The starting design was a helical minibinder of 92 residues, modelled against a PilZ domain-containing protein from Leptospira.

Target sequence: MESERRLPRISPGDFSEFEVHLDLEGITLFGKLGNISEEGLCFLGEDDLLSDEIESQVLGSIVWAKGTKRLFFEGTVMWTQNSKIKNVIYHIAGIQFLEKINLTDSMLARSLEIK

Starting binder sequence: PTEAEIKSKEVEELIEELKNKLSEDDVKKLKEVLKLLKEIAGIGDDYEAFSEKMSRAQALLVEVAPVISLKQIAVFNAYALHLRRQHPRRNQ

This is the structural model for those sequences.
């Protein structure tokens, strides 16, 4: 209950290692990783392309810039919100994964836990 | 001007800014993305032509994505999504 009322934590410094790529009906959207749990993530976009896509299903990946690993997911856009972070306006989308992602066994999980 | 013309112009201006900052191959890819998007703007209700051209445009954009910023990618995708929203989806 309480986790459903919290906005995802956003750390702009954490963007440097991770990108999020979404496939929305054949269009590849690129953004930064805002926050992630086993059940979902926040996609930080610099465009408003997801603003009309609440309830749309997306395929995607989290891409670590220092390596070749990709963490693939399928999810649903649950909410969108505009937010200003360090003078950049982000169009943020909360994405709920269709199946939980195991974060404990990857280099990605180690980097995300430090945040 | 129409919204499509505005977005197309924004892409053209961005490519001109990037000509001196990217390899010749990468600039060529971005010009091909714009060409494909303009072709999409001129087709009617042909879902298969739309899908084929958009897929080619997106593949090229993905190839260039590592050397351009998220804001720059968004300029291309704003045009692409505007065009997507004007075309019928596969048989719903």
């Amino acid at each position: 209950m309480e986790s459903e009322r919290r906005l995802p934590r956003i750390s702009p410094g954490d963007f440097s290692e991770f990108e999020v790529h979404l496939d929305l009906e054949g269009i590849t959207l690129f953004g930064k990783l805002g926050n992630i749990s086993e059940e979902g993530l926040c996609f930080l976009g610099e465009d408003d392309l997801l603003s009309d896509e609440i309830e749309s299903q997306v395929l995607g990946s989290i891409v670590w810039a220092k390596g070749t690993k990709r963490l693939f997911f399928e999810g649903t856009v649950m909410w969108t919100q505009n937010s200003k972070i360090k003078n950049v306006i982000y169009h943020i989308a909360g994405i709920q994964f269709l199946e939980k992602i195991n974060l404990t066994d990857s280099m990605l999980a180690r980097s995300l836990e430090i945040k | 001007p129409t919204e499509a013309e505005i977005k197309s112009k924004e892409v053209e201006e961005l490519i001109e800014e990037l000509k001196n900052k990217l390899s010749e191959d990468d600039v060529k890819k971005l010009k091909e993305v714009l060409k494909l998007l303009k072709e999409i703007a001129g087709i009617g209700d042909d879902y298969e032509a739309f899908s084929e051209k958009m897929s080619r445009a997106q593949a090229l954009l993905v190839e260039v994505a590592p050397v351009i910023s998220l804001k720059q990618i968004a300029v291309f995708n704003a045009y692409a999504l505007h065009l997507r929203r004007q075309h019928p989806r596969r048989n719903q």

Nothing here was measured: both the structures and the effects on binding are computed predictions.

The binder laid its third and fourth helices against the target's strands and neighbouring loops. Binder M54, Q58, L81 and R84 gathered around target I27, while binder V62, A65, L70 and I73 covered target F30. Binder Q58 and N77 each hydrogen-bonded to the backbone of target T28. Near the binder's C-terminus, R84 and R89 formed salt bridges with target E25, and R85 with target D52. Each variant was made from the best design up to that point, called the template.

Taken alone, the L81K variant was predicted to bind about as tightly as the template. On helix 4, the leucine had rested against target I27 and L49. The lysine stayed on L49, hydrogen-bonded to its backbone and formed salt bridges with target D52 and E53, but both it and binder M54 lost touch with I27. The polar gains probably just offset the lost hydrophobic packing, and L81 was kept.

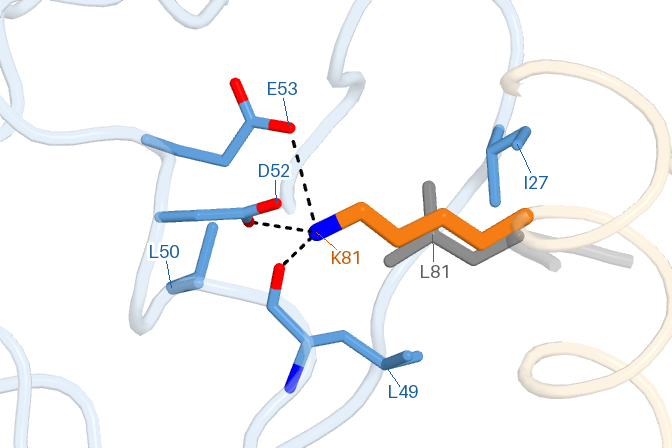
L81K beside target I27, L49, L50, D52 and E53, with the old side chain in gray, the new one in orange and target residues in blue. The close-ups each come from a single predicted structure, whose polar contacts are dashed; the text goes by what most predictions agree on, which may be fewer bonds.

When the binder underwent Q58F, A65S and R89K together, its complex was predicted to form far less readily. No reliable pose emerged, so the new contacts are unknown. Phenylalanine cannot make the glutamine's hydrogen bond to target T28, serine offers target F30 a more polar surface, and lysine may reach target E25 differently from arginine. Any of these could have contributed, and the template stood.

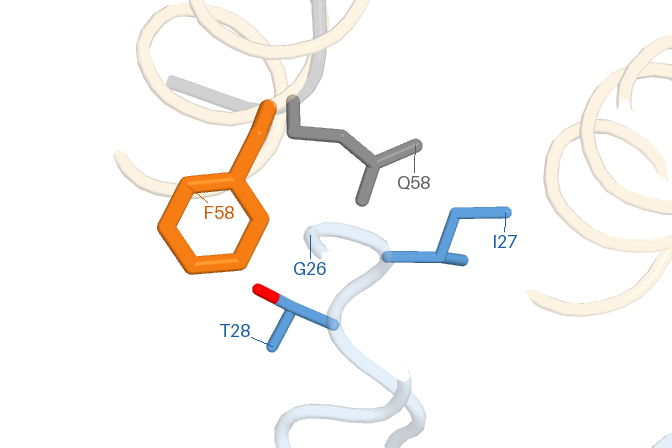
Q58F near target G26, I27 and T28, with the variant laid onto the template's pose.

The L70F variant bound the target better in the prediction and became the template. At the start of helix 4, the leucine had touched target F30, G31, K32 and E46. The phenylalanine kept the first three and exchanged E46 for E19. A broad, flat ring plausibly suits this patch, where a glycine leaves the strand surface open beside the aromatic F30.

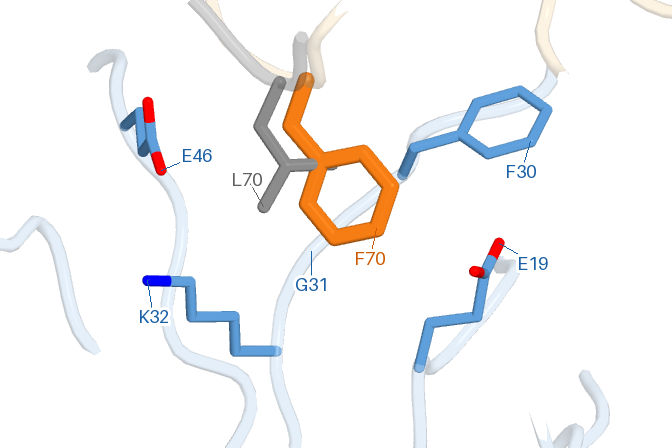
L70F with target E19, F30, G31, K32 and E46.

What Y47E did to predicted binding was strengthen it, so this replacement was carried forward too. Neither the tyrosine nor the glutamate at this helix 3 position made lasting contact with the target, and the contacts do not explain the gain.

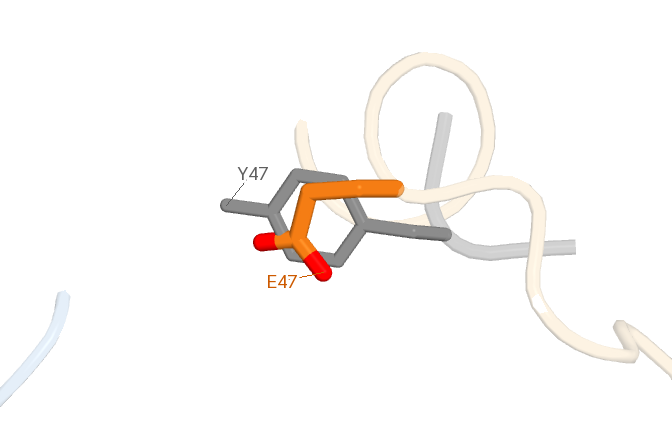
Y47E on the binder, with no target residue close enough to be drawn.

On its own, Q58L was expected to leave the binder far less tightly bound than the template, and it was dropped. The leucine still lay against target I27 from helix 3, but could not hydrogen-bond to the T28 backbone. Binder N77 also lost target L29 and binder R89 lost its salt bridge to E25, although binder R84 gained a hydrogen bond to the E25 backbone. Packing alone was apparently not enough at position 58.

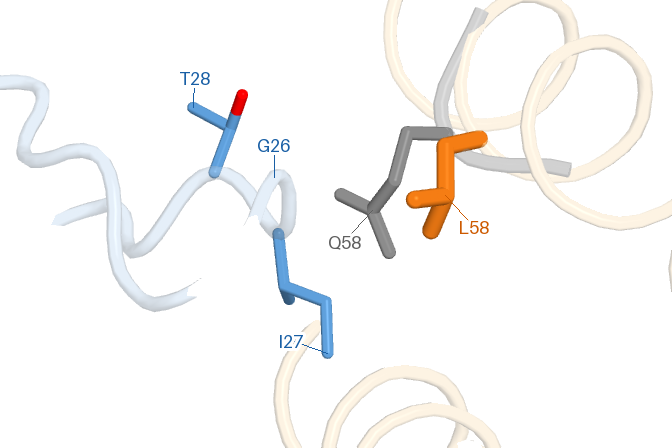
Q58L with target G26, I27 and T28.

With D26N, V62I and V67E, the complex was predicted to form more readily, and all three entered the template. Only position 62, on helix 3, touched the target consistently: valine had contacted T28 and F30, whereas isoleucine contacted just T28. Binder positions 26 and 67, on helices 2 and 3, had no regular partner before or after. The contacts offer no clear reason for the improvement, and no single replacement can take the credit.

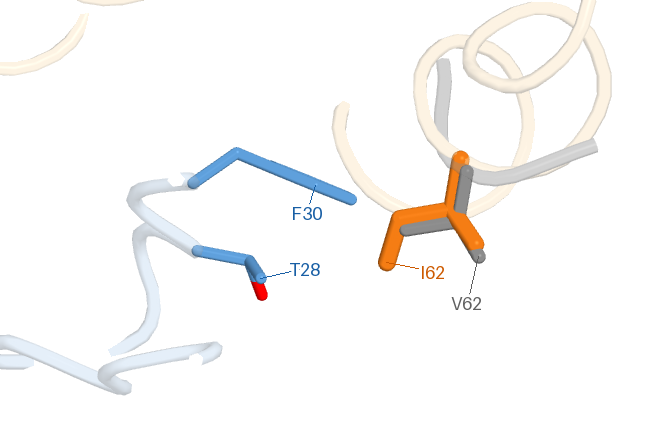
V62I with target T28 and F30.

The A80L variant was computed to bind far worse and was discarded. The helix 4 alanine had sat against target I27, yet the larger leucine only grazed it, and binder R89 lost its salt bridge to target E25. This suggests a close fit with room for a methyl group, where extra bulk disturbs how the helix sits.

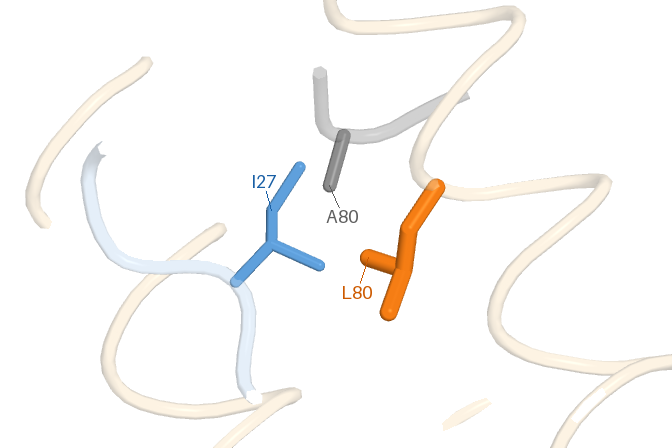
A80L with target I27.

The joint effect of F70P, A78G and R89K was to weaken predicted binding greatly, so none was kept. The proline touched only target E46, giving up the ring's hold on E19, F30 and G31. Position 78 merely brushed target L49 either way, K89 lost the bridge to E25, and binder A74 left D47. New salt bridges from binder R84 to target E25 and from R85 to D52, plus an R85 hydrogen bond to the L49 backbone, did not compensate. Losing the ring is a plausible cause, though glycine may also have loosened helix 4.

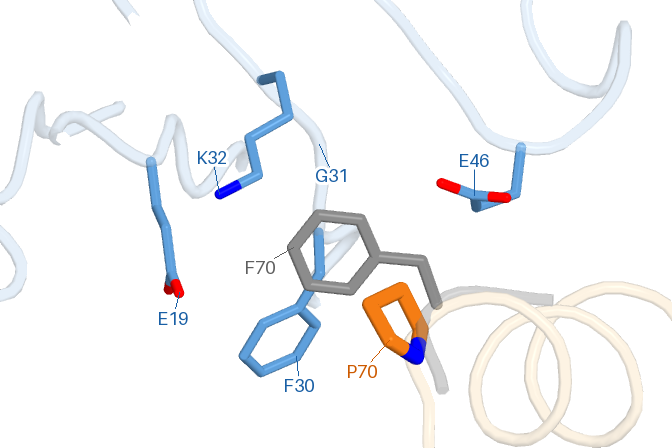
F70P with target E19, F30, G31, K32 and E46.

Taken as a set, N26D, I68L and F70P gave a variant expected to bind far less tightly than the template, which stayed in place. Neither position 26 nor loop position 68 engaged the target, before or after. Proline again traded target E19, F30 and G31 for E46, and binder R85 again picked up D52 and the L49 backbone. R89 was unchanged here, which adds to the suspicion on F70P without isolating it.

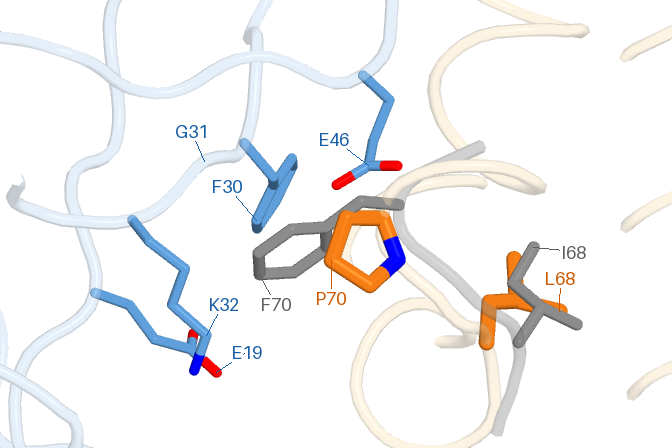
F70P and I68L with target E19, F30, G31, K32 and E46.

When the binder took on A65F, A74H and R89G, the modelled complex formed far less readily, and the set was rejected. The alanines had fitted against target F30 and D47 respectively, and the arginine had paired with E25. The variant could not be placed on the target with confidence. Crowding at the alanine sites is a reasonable guess, but cannot be separated from the loss of the arginine.

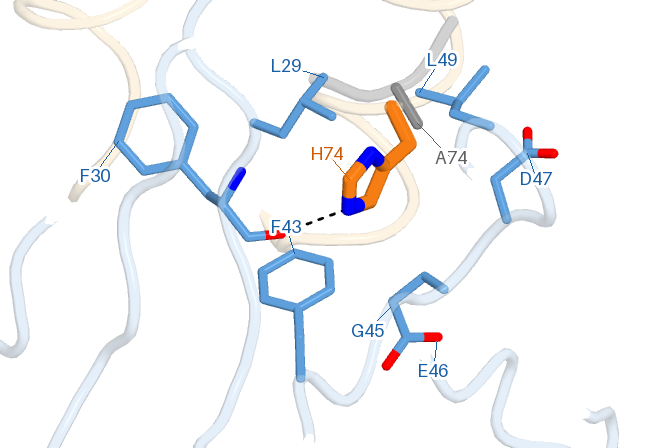
A74H with target L29, F30, F43, G45, E46, D47 and L49.

The variant carrying A74K, N77A and R89K was predicted to bind far worse and was not retained. In the template, A74 met target D47, R89 paired with E25, and N77 lay against I27 and L29 while hydrogen-bonding to the T28 backbone. Alanine cannot supply that bond, and lysine may be too large at position 74 despite the nearby acid. With no dependable pose, both explanations remain inferences.

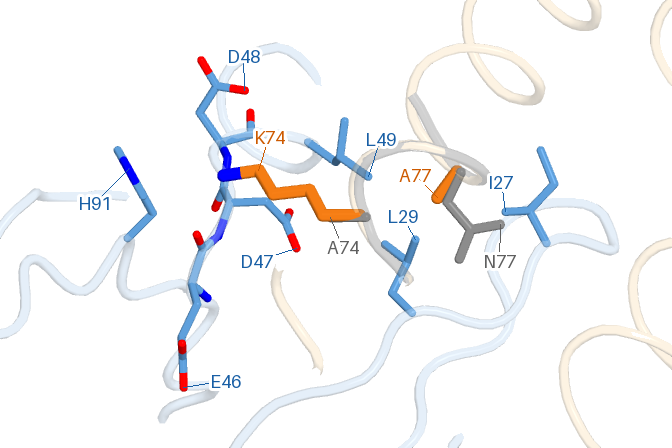
N77A and A74K near target I27, L29, E46, D47, D48, L49 and H91, with the variant laid onto the template's pose.

What Q58E did to computed binding was weaken it sharply, so glutamine stayed. The glutamate preserved the contact with target I27 and a hydrogen bond to the T28 backbone, and even added another to T28. Elsewhere, however, binder I62 lost T28, L81 lost L24 and R84 lost I27. A charged carboxylate is probably costly to bury here, and unlike an amide it cannot donate a hydrogen bond. Together with Q58L, this points to a need for a polar but neutral side chain.

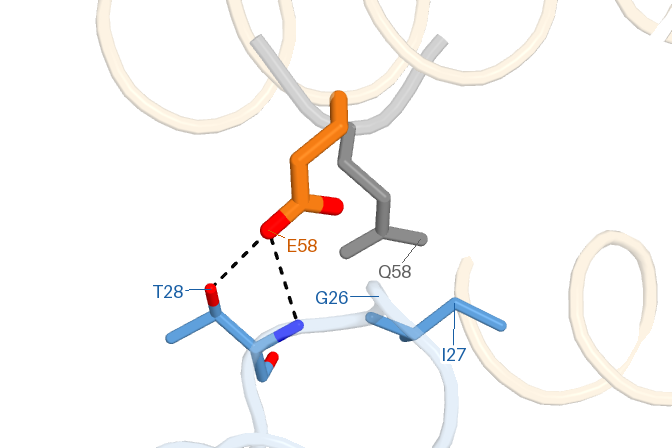
Q58E with target G26, I27 and T28.

By itself, F70V was predicted to make the binder hold the target far less tightly, and it was set aside. Valine reached target F30 but not E19 or G31, and binder L81 lost target L24. A short, branched side chain seems unable to span this patch, even though it is hydrophobic.

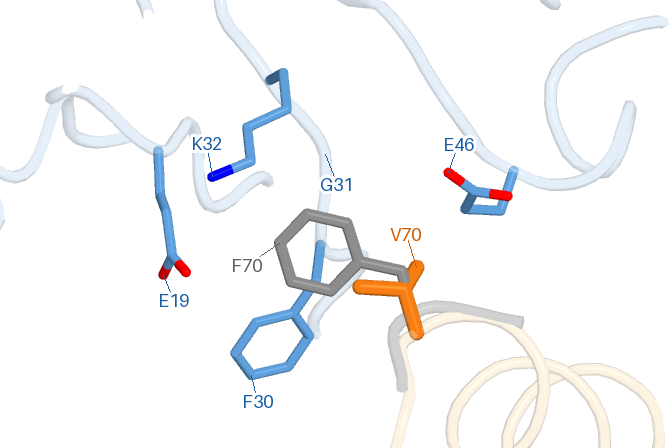
F70V with target E19, F30, G31, K32 and E46.

Once the binder underwent N77W, its complex was expected to form far less readily, leaving the template unchanged. No trustworthy pose was found. The asparagine had fitted against target I27 and L29 from the middle of helix 4, and an indole is probably too bulky to sit there and reproduce the bond to the T28 backbone.

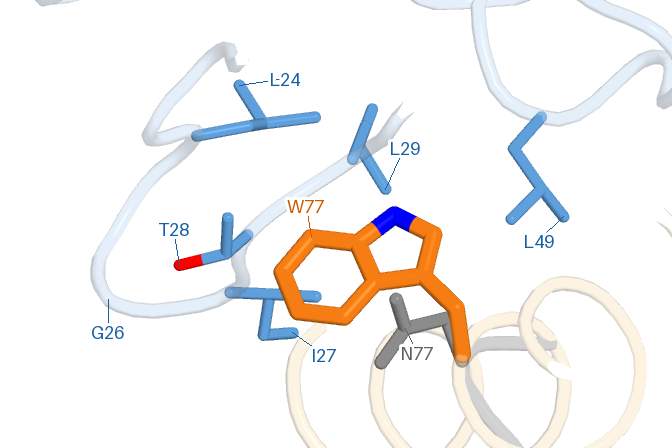
N77W near target L24, G26, I27, T28, L29 and L49, with the variant laid onto the template's pose.

The variant with V33T, F70P and Y79F bound far worse in the model and was dropped. Binder positions 33 and 79 had no persistent target contact in either form. Proline once more touched only target E46, while binder A74 lost D47 and L81 lost L24; binder R85 gained a hydrogen bond to the L49 backbone. F70P had now accompanied a large loss with three different sets of partners, making it the likely common cause.

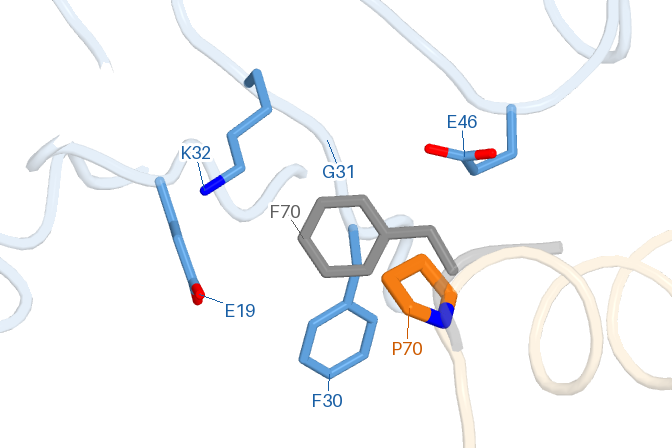
F70P shown against target E19, F30, G31, K32 and E46.

The predicted effect of N77L was to weaken binding severely, and asparagine was retained. Leucine is close to asparagine in size and might have suited target I27 and L29, yet the variant had no convincing placement. Bulk alone therefore seems an incomplete explanation at position 77. Alanine, tryptophan and leucine all lack the amide that bonded to the T28 backbone.

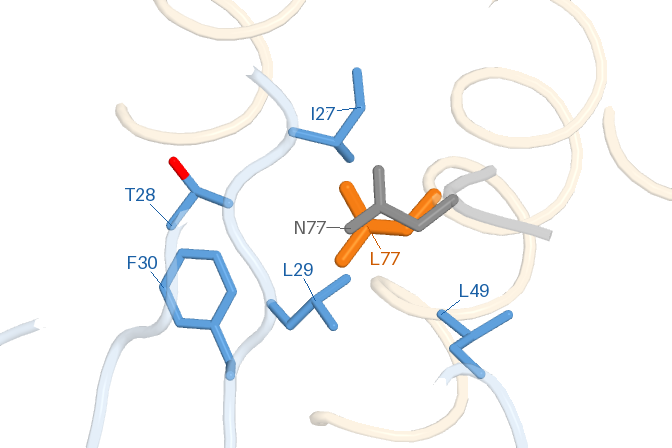
N77L with target I27, T28, L29, F30 and L49.

Taken together, E67K, F70L and Q86R were predicted to give far looser binding than the template, and were not adopted. Leucine returned to target F30, G31, K32 and E46 and gave up E19, while binder positions 67 and 86 had no stable partner before or after. The direction agrees with the earlier gain from L70F, but the two charge changes may share responsibility for the size of the loss.

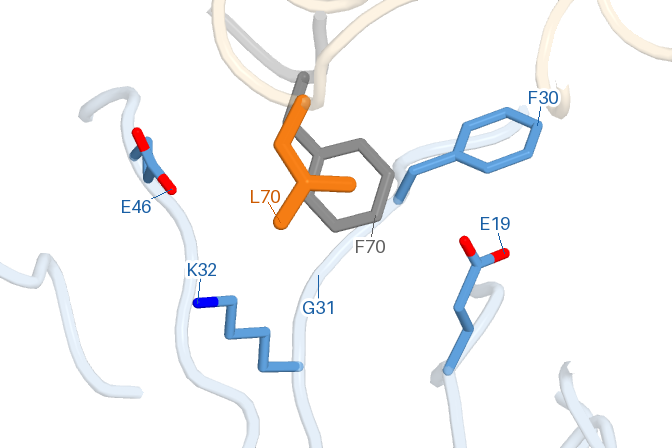
F70L with target E19, F30, G31, K32 and E46.

The best design overall carried D26N, Y47E, V62I, V67E and L70F. It was predicted to bind far better than the start, with a confidently modelled interface.

Final binder sequence: PTEAEIKSKEVEELIEELKNKLSEDNVKKLKEVLKLLKEIAGIGDDEEAFSEKMSRAQALLIEVAPEISFKQIAVFNAYALHLRRQHPRRNQ

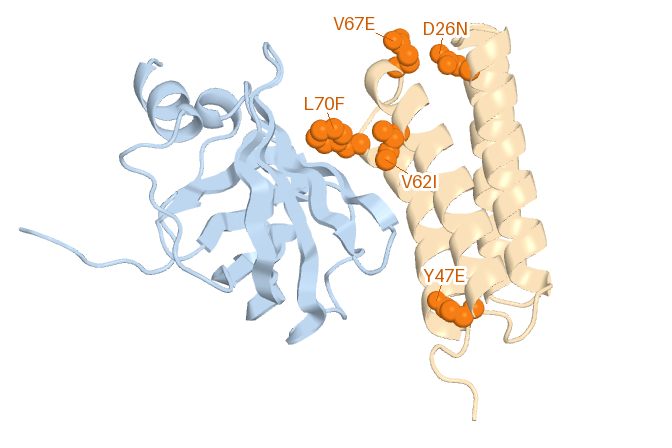
The whole final complex, with the target in pale blue, the binder in pale orange and the side chains that differ from the start as orange spheres.

For this target, the predictions favor neutral amides at binder Q58 and N77, both hydrogen-bonded to the backbone of target T28, and an aromatic ring at binder position 70 lying across target E19, F30 and G31. Hydrophobic packing surrounds them, with binder M54, A80 and L81 on target I27, I62 on T28, and A65 and I73 on F30. Position 80 appears to need a small side chain, as perhaps do 65 and 74, whereas 81 tolerated lysine. Binder R84, R85 and R89 meet the acidic edge around target E25 and E53, although their individual value was never isolated. Y47E and the D26N, V62I and V67E set are also favored, for reasons the contacts do not reveal.

The predictions argue against replacing either amide with a hydrophobic residue, putting a negative charge at 58, shrinking the side chain at 70 or enlarging the one at 80. Extra salt bridges at the edge are not expected to make up for lost packing on the target's strands.